# Reading a Binding Site on Dihydrofolate Reductase: Worked Problems

The target is a bacterial dihydrofolate reductase, the enzyme that reduces dihydrofolate to tetrahydrofolate. Its sequence is: MTQPAISMIVARSRNHVIGRDNQMPWKISADLQFFKRVTMGHPVIMGRKTWESIGRPLPGRRNIVVSRNASYQATGGELVGSLDEALKSLSEFPRVFVIGGEQLFTQAFPKADRLYITEIDIDIEGGDTFFEVPNESDWKEVERTPGSEGDVNFSFITLERK

The site poses a mixed problem. Leu32, Phe35, Ile54 and Leu58 of the target offer a greasy surface, which asks for nonpolar side chains. Around them sit the positive charges of Lys27, Lys36, Arg56 and Arg61, one negative charge, Glu149, and the polar Ser29 and Gln33. A binder has to fill the greasy part without leaving the polar groups unsatisfied.

The starting binder is a 90-residue minibinder: MSEELREALGFDPKEVKEKGYTVEELKERSKGYMWLAQLDADEIIEALEEKGIDEEIIEKFREIVKSKEPADALLELIVEEPEVLEKLLE

This is the structural model for those sequences.
Amino acid sequence: MTQPAISMIVARSRNHVIGRDNQMPWKISADLQFFKRVTMGHPVIMGRKTWESIGRPLPGRRNIVVSRNASYQATGGELVGSLDEALKSLSEFPRVFVIGGEQLFTQAFPKADRLYITEIDIDIEGGDTFFEVPNESDWKEVERTPGSEGDVNFSFITLERK
Amino acid sequence: MSEELREALGFDPKEVKEKGYTVEELKERSKGYMWLAQLDADEIIEALEEKGIDEEIIEKFREIVKSKEPADALLELIVEEPEVLEKLLE
């Protein structure tokens, strides 16, 4: 039995915010182009709120939407009831990406072997969802690429589990 | 593509033309910016060509996209040429 390798991909502020009022608190085109480049051709797994925030299926990728509401209409995506169900349905793929939100990241974290983190050099007040990397010593930073867009600085960081 | 662009942009073309929004204002108002930002320059150019937008205007897009991500270049084009938004949404 073969399970796909699991990557998590997330953009977070300096104070680790990933969401505020069900929205990403920034719009950085370079980060979204990086997201496309890294995930293209791989299944992406997301929760209902992330699916609704994107608004439509991400092209070129199987879109797996996790919701316990079996009646939810994820038009253009594939509805599953749990992360484990998603992984079983994707057992023949070499790698999958968990793209959010906070609860799904928490569920996926013990299983993931790679993290793609965009750290955006701003502080966000009033954030309601966050991304933390517990036990950072378990992770090796294998790549760091600085970037900027307008007055906003950020870094693309790749971590691999030791 | 045109229905998808209309929903992702989420603008009323009359409002954009009347208000004279900046790129940052359009960016903030775009409901589907994450999806819009997934488009590459060729996909945007193809949509512009399909809608019969003048080659001179498409060349403006090509120049802008040399220094900007494709989605932001499209928003800048809309600011400079507001009638592009009307044609894209036809």

Helices 3 and 4 and the loop joining them supply most of its contacts, with helix 1 and the start of helix 7 at the edges. Every structure and every verdict on binding below comes from computer modelling, not from an experiment. Each round edits the best design so far, called the template, and an edit is carried forward only if it is predicted to improve on it.

## The charged rim

Round 1. Up, down, or flat: binding after K27R?

Result: Flat, by prediction, so the template stays. Binder Lys27, in helix 3, sits beside the target's own Lys27 and forms a salt bridge with target Glu149. Arg27 keeps that salt bridge, the packing and the backbone hydrogen bond to target Lys27. What goes is the side chain's hydrogen bond to the backbone of target Lys27. Since both residues are positive, the preserved charge pairing probably explains the small effect.

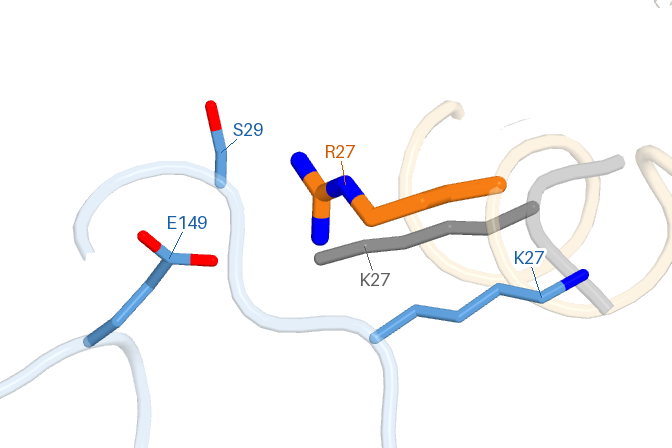
Close-up of K27R with target residues Lys27, Ser29 and Glu149; the old side chain is gray, the new one orange and the target's residues blue. Only one of the repeated predictions is pictured each time, with dashes for its possible hydrogen bonds; the text counts only contacts that most of the models share.

Round 2. Is E7K + D72A an upgrade?

Result: No, more of a sidegrade in the predictions; the template is unchanged. Binder Glu7, in helix 1, forms a salt bridge with target Arg56, and Lys7 loses it, as expected when two positive charges meet. Binder Asp72, in helix 7, hydrogen-bonds to target Ser29 but also sits near the like-charged Glu149; Ala72 has no steady contact. Binder Leu39 gains a backbone hydrogen bond to target Lys36, while Tyr33 stops packing on target Lys27. These gains and losses may offset one another, but the pair cannot be separated.

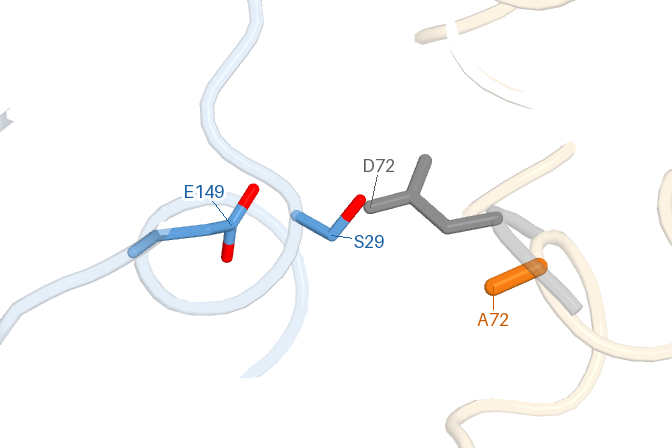
Close-up of D72A with target residues Ser29 and Glu149.

## Helix 4 and its neighbors

Round 3. Could you check whether M34F gives the target a stronger partner than the template?

Result: Yes, a stronger partner, by prediction, and Phe34 joins the template. Binder residue 34 is in helix 4, facing the greasy surface. Met34 packs on target Leu32, Phe35 and Ile54; Phe34 keeps all three and adds Met24 and Leu58. Nearby, binder Gln38 now packs on target Phe35, and Leu39 gains a backbone hydrogen bond to Lys36. The likely reason is that a large aromatic ring covers more of this nonpolar surface.

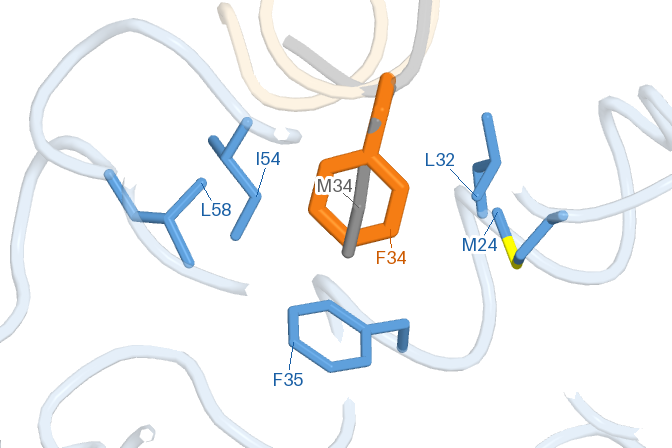
Close-up of M34F with target residues Met24, Leu32, Phe35, Ile54 and Leu58.

Round 4. True or false: K27R + A37L makes a weaker binder of the target.

Result: True, it is predicted to become weaker, and neither edit is kept. Binder Ala37, in helix 4, packs on target Leu32 and makes a backbone hydrogen bond to Gln33. Leu37 touches more, adding Gln33 and Lys36, but its backbone bond moves to Lys36. Elsewhere Arg27 loses its salt bridge with Glu149 and nearly all its other contacts, and binder Asp72 loses its bond to Ser29. K27R alone was flat in round 1, so the bulk of Leu37 may be shifting the binder, though the combination leaves this unproven.

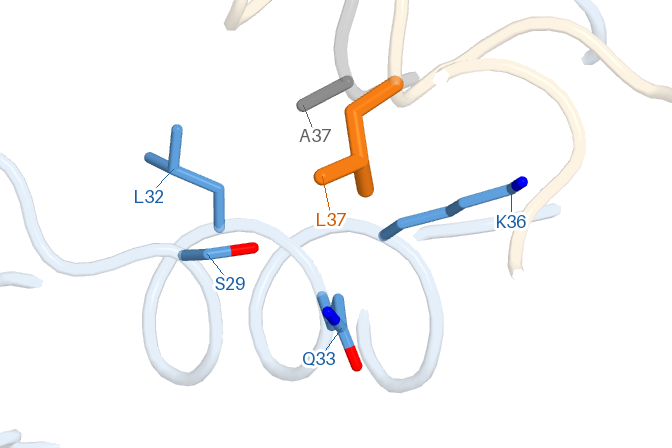
Close-up of A37L with target residues Ser29, Leu32, Gln33 and Lys36.

Round 5. What happens to binding in the E28M + E69D variant?

Result: It likely goes up, and both edits enter the template. Binder residue 28, in helix 3, keeps its backbone hydrogen bond to target Lys27, and Met28 also packs on that lysine. Residue 69, in a loop, packs on target Gln33 as Glu and still does as Asp. The new contact belongs to Met28, whose nonpolar side chain can lie along the carbon chain of a lysine, but no round tests either edit alone, so the credit stays shared.

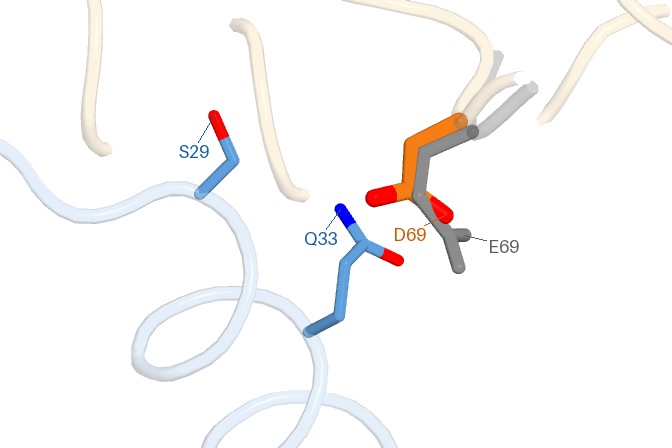
Close-up of E69D with target residues Ser29 and Gln33.

Round 6. Up, down, or flat: binding after K27M + F34M?

Result: Down, and by a wide margin in the predictions; the template stands. Binder Lys27 now also hydrogen-bonds to target Ser29, besides its salt bridge with Glu149. Met27, which has no charge, keeps only slight contact with either. Met34 loses the packing on Leu58 that Phe34 provides, and binder Gln38 loses its hydrogen bond to the backbone of Leu32. Both the lost charge and the smaller nonpolar contact plausibly hurt, in proportions this round cannot give.

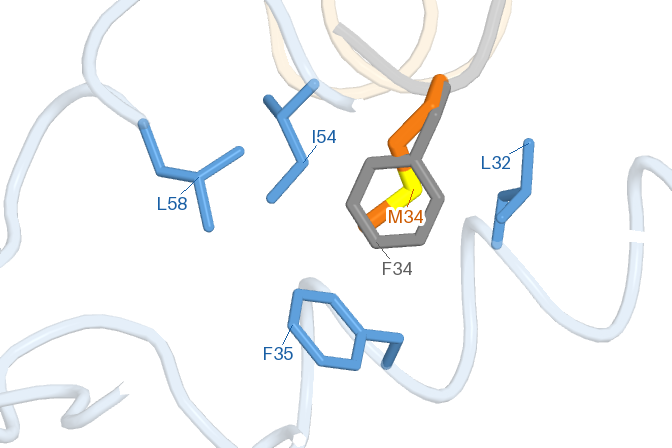
Close-up of F34M with target residues Leu32, Phe35, Ile54 and Leu58.

## The loop between helices 3 and 4, and sites away from the target

Round 7. Is K31P an upgrade?

Result: No, more of a sidegrade, by prediction, and Lys31 remains. This loop residue only grazes target Gln23, Lys27 and Ser53, and Pro31 only grazes Lys27. With so little contact at stake, a flat result is unsurprising.

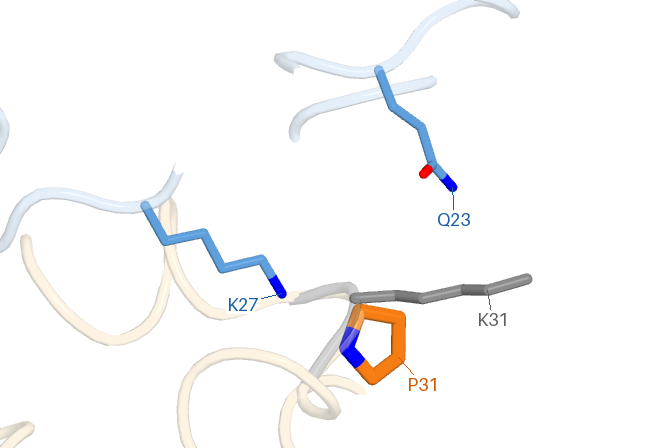
Close-up of K31P with target residues Gln23 and Lys27.

Round 8. Does S2A give the target a stronger partner than the template?

Result: No, an equivalent one, as far as the modelling can tell, so Ser2 stays. Residue 2 is in helix 1 and has no steady contact with the target as either Ser or Ala. Losing one small polar group there gives the interface nothing to respond to.

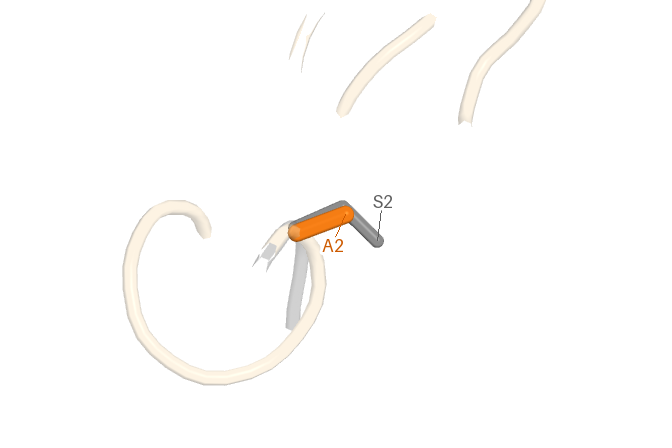
Close-up of S2A, where no target residue is close enough to be drawn.

Round 9. True or false: F11L + R29K + K31P makes a weaker binder of the target.

Result: False, it is predicted to become a stronger binder, and all three edits are carried forward. The contacts do not say why. Residue 11, in a loop, has no steady contact before or after; residue 29, in helix 3, grazes target Lys27 both as Arg and as Lys; and Pro31 was flat on its own in round 7. The gain may lie in the binder itself or in the combination, and it cannot be pinned on one edit.

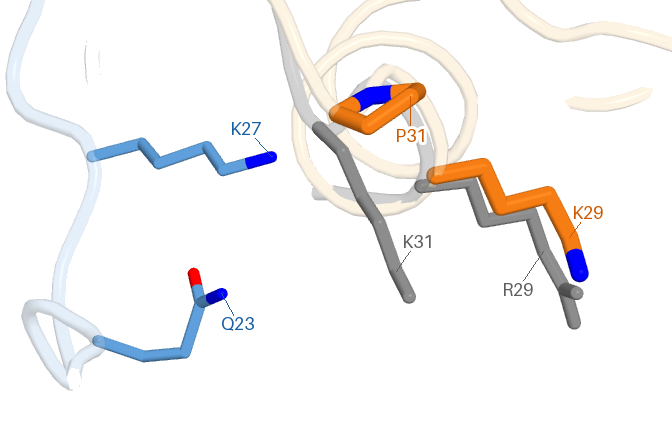
Close-up of K31P and R29K with target residues Gln23 and Lys27.

## Helix 1, helix 4 and the loop that follows

Round 10. What happens to binding in the E7G variant?

Result: It likely stays put, and Glu7 is retained. Gly7 has no side chain to pair with target Arg56, so the salt bridge disappears, much as it did with Lys7 in round 2. Binder Glu4, also in helix 1, gains a backbone hydrogen bond to Arg56. That may compensate, or the salt bridge may be worth little at this edge.

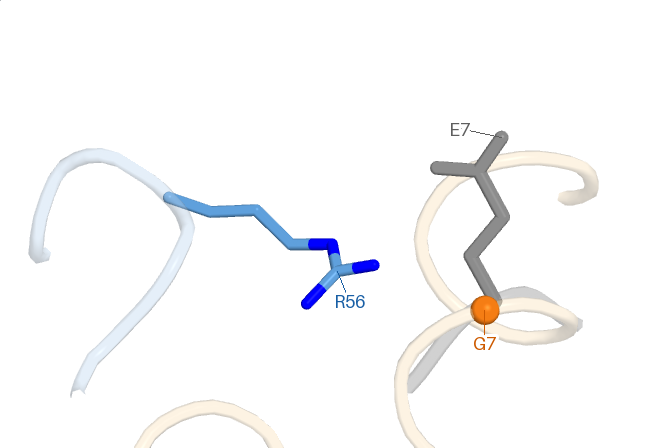
Close-up of E7G with target residue Arg56.

Round 11. Up, down, or flat: binding after A8V + A37Y?

Result: Down, with a large predicted loss, so the template is kept. Val8, in helix 1, now packs on target Arg56, which Ala8 only brushed. Tyr37 packs on Ser29, Leu32 and Gln33, yet its backbone hydrogen bond moves from Gln33 to Lys36, the same move seen with Leu37. Binder Lys27 loses its packing and its backbone bond to target Lys27. New contacts do not rescue this design; a bulky residue 37 may be disturbing its neighbors, though A8V is not ruled out.

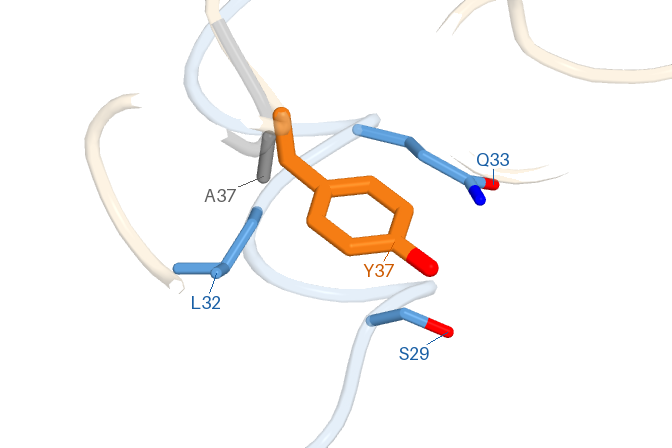
Close-up of A37Y with target residues Ser29, Leu32 and Gln33.

Round 12. Is E4D + F34I + Q38V an upgrade?

Result: No, a downgrade, and a large one by prediction; nothing is carried forward. Asp4 keeps its packing on target Arg56 and adds a salt bridge. In helix 4, however, Ile34 gives up Leu32, Phe35, Ile54 and Leu58 and packs only on Met24. Val38 keeps packing on Lys36, with a backbone hydrogen bond there, but loses the side-chain bonds of Gln38 to Arg61 and to the backbone of Leu32. Val cannot form such bonds, which probably contributes, but the three edits are not separable.

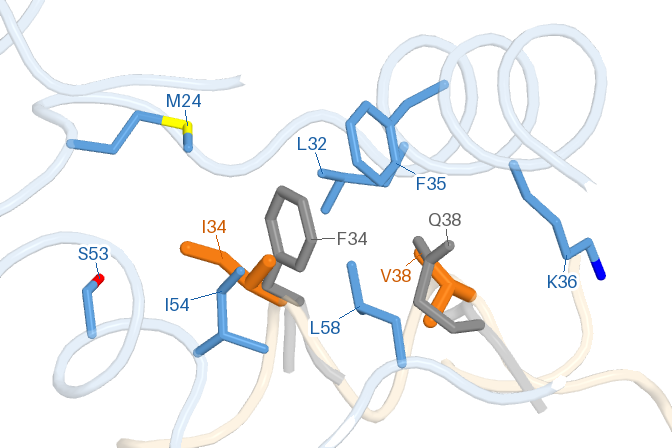
Close-up of Q38V and F34I with target residues Met24, Leu32, Phe35, Lys36, Ser53, Ile54 and Leu58.

Round 13. Would D40T + E43A + D72I give the target a stronger partner than the template?

Result: No, a much weaker one in the predictions, and the template holds. The model does not settle on a reliable placement for this variant, so its new contacts cannot be read. In the template, Asp40, in the loop after helix 4, forms a salt bridge with target Lys36; Glu43, in helix 5, lies near Pro59; and Asp72 hydrogen-bonds to Ser29. Removing three negative charges near a largely positive surface could well hurt, but which one matters is unknown.

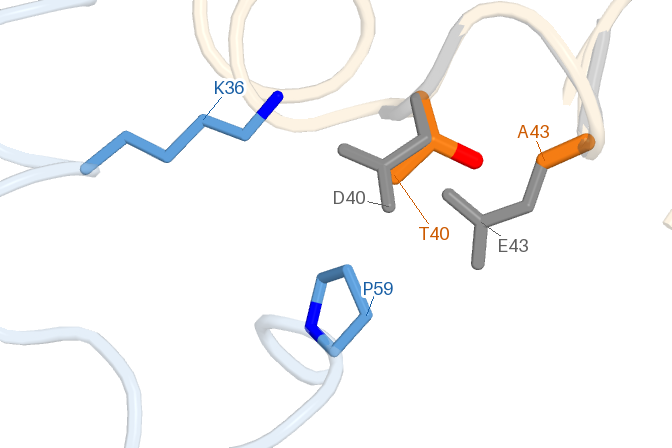
Close-up of D40T and E43A, the variant laid onto the earlier design's pose, with target residues Lys36 and Pro59.

## Helix 4 in close detail

Round 14. True or false: P31S + Y33V makes a weaker binder of the target.

Result: True, it is predicted to become weaker, and the template is unchanged. Binder Tyr33, in helix 4, packs on target Lys27 and Leu32 and hydrogen-bonds to Ser29. Val33 keeps only the packing on Lys27. Residue 31 barely meets the target in either form, so the smaller, nonpolar Val33 is the likelier cause, though not an isolated one.

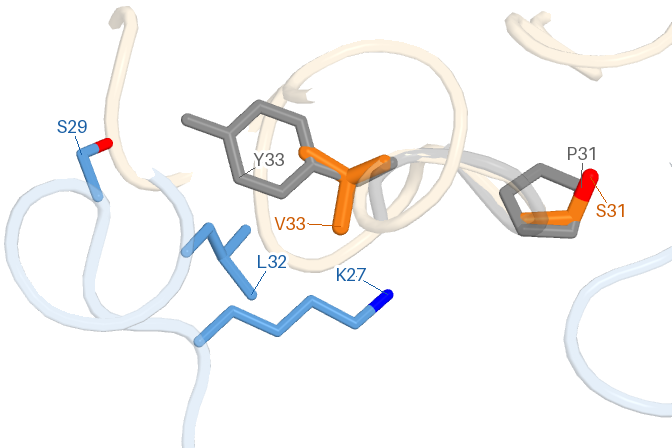
Close-up of Y33V and P31S with target residues Lys27, Ser29 and Leu32.

Round 15. What happens to binding in the K27L + F34M + D72N variant?

Result: It likely goes down, by a large amount, and no edit is kept. Leu27 still packs on target Lys27 but, being uncharged, loses the salt bridge with Glu149 and the bond to Ser29. Met34 again lacks contact with Leu58. Asn72 retains the hydrogen bond to Ser29, so that contact is not what fails. The combination resembles round 6 and carries the same ambiguity.

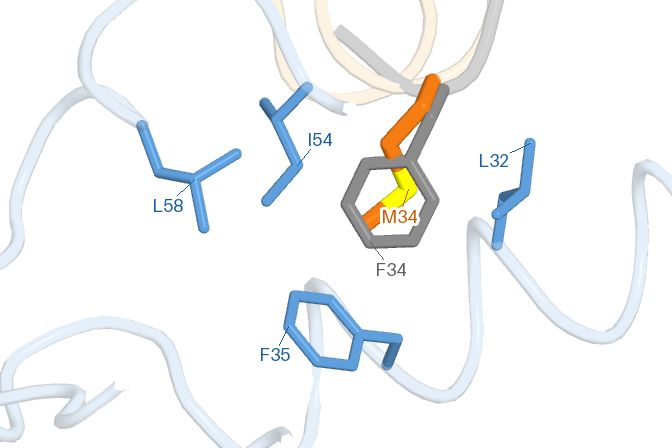
Close-up of F34M with target residues Leu32, Phe35, Ile54 and Leu58.

Round 16. Up, down, or flat: binding after F34G + Q38D?

Result: Down, far down by prediction, leaving the template as it was. No trustworthy placement emerges, so only the template's contacts can be discussed. Gly34 has no side chain to cover the greasy surface, and Asp38 is shorter than Gln and charged. Either change could be costly here, and their shares are unknown.

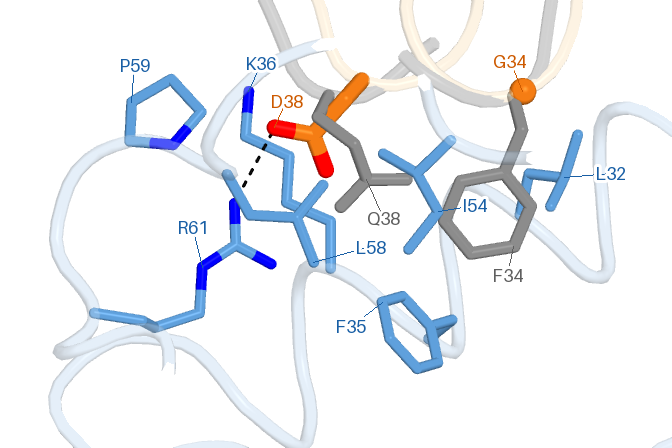
Close-up of Q38D and F34G with target residues Leu32, Phe35, Lys36, Ile54, Leu58, Pro59 and Arg61.

Round 17. Is Q38T an upgrade?

Result: No, a downgrade, again large by prediction, and Gln38 stays. This edit stands alone, so the loss is its own. Gln38 packs on target Phe35, Lys36, Leu58 and Pro59 and hydrogen-bonds to Arg61 and to the backbone of Leu32. Thr38 keeps none of these, making only a backbone hydrogen bond to Lys36, and binder Phe34 loses Leu58 as well. Thr is probably too short to do the work of Gln.

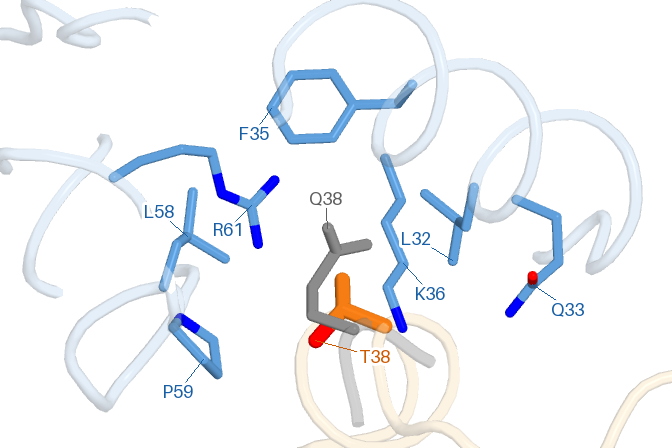
Close-up of Q38T with target residues Leu32, Gln33, Phe35, Lys36, Leu58, Pro59 and Arg61.

The best design overall is therefore the template from round 9, carrying M34F, E28M, E69D, F11L, R29K and K31P, and it is predicted to bind far better than the start: MSEELREALGLDPKEVKEKGYTVEELKMKSPGYFWLAQLDADEIIEALEEKGIDEEIIEKFREIVKSKDPADALLELIVEEPEVLEKLLE

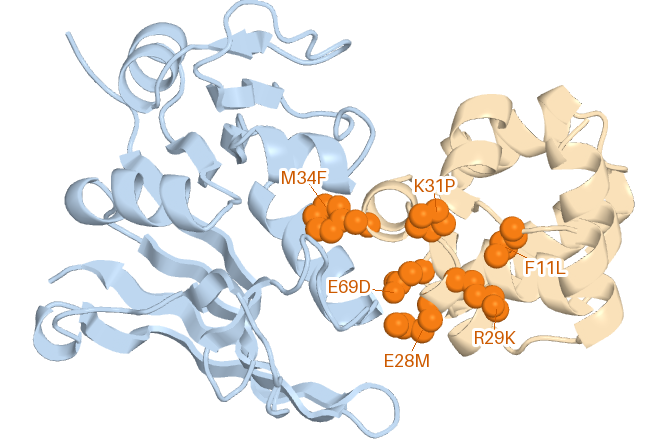
The whole final complex, with the target pale blue, the binder pale orange and the side chains that differ from the start shown as orange spheres.

## What this target wants from a binder

The predictions favor a binder built around helix 4. Position 34 wants a large aromatic side chain against target Leu32, Phe35, Ile54 and Leu58: Phe beat Met in a direct comparison, and Met, Ile and Gly all appeared in combinations that fell far. Position 38 wants Gln, which is long enough to pack and polar enough to hydrogen-bond; Thr alone was costly, and Val and Asp fell in company. Position 33 appears to favor Tyr over Val, with slight doubt because residue 31 changed too.

Position 37 seems to want to stay small. Leu and Tyr both added contacts and both ended in weaker designs, a reminder that more contacts need not mean better predicted binding. Position 27 favors a positive charge facing Glu149: Arg was equivalent on its own, while Met and Leu appeared only in designs that lost heavily alongside F34M.

Met28 and Asp69 are worth keeping as a pair, as are Leu11, Lys29 and Pro31 as a set, without a claim about which member helps. The edges look more forgiving: position 7 tolerated the loss of its salt bridge, and position 2 made no difference. The acidic residues at 40, 43 and 72 remain an open question, best left in place until each is tested alone. What to avoid, on this evidence, is shrinking residue 34 or 38, enlarging residue 37, or removing the charge at 27.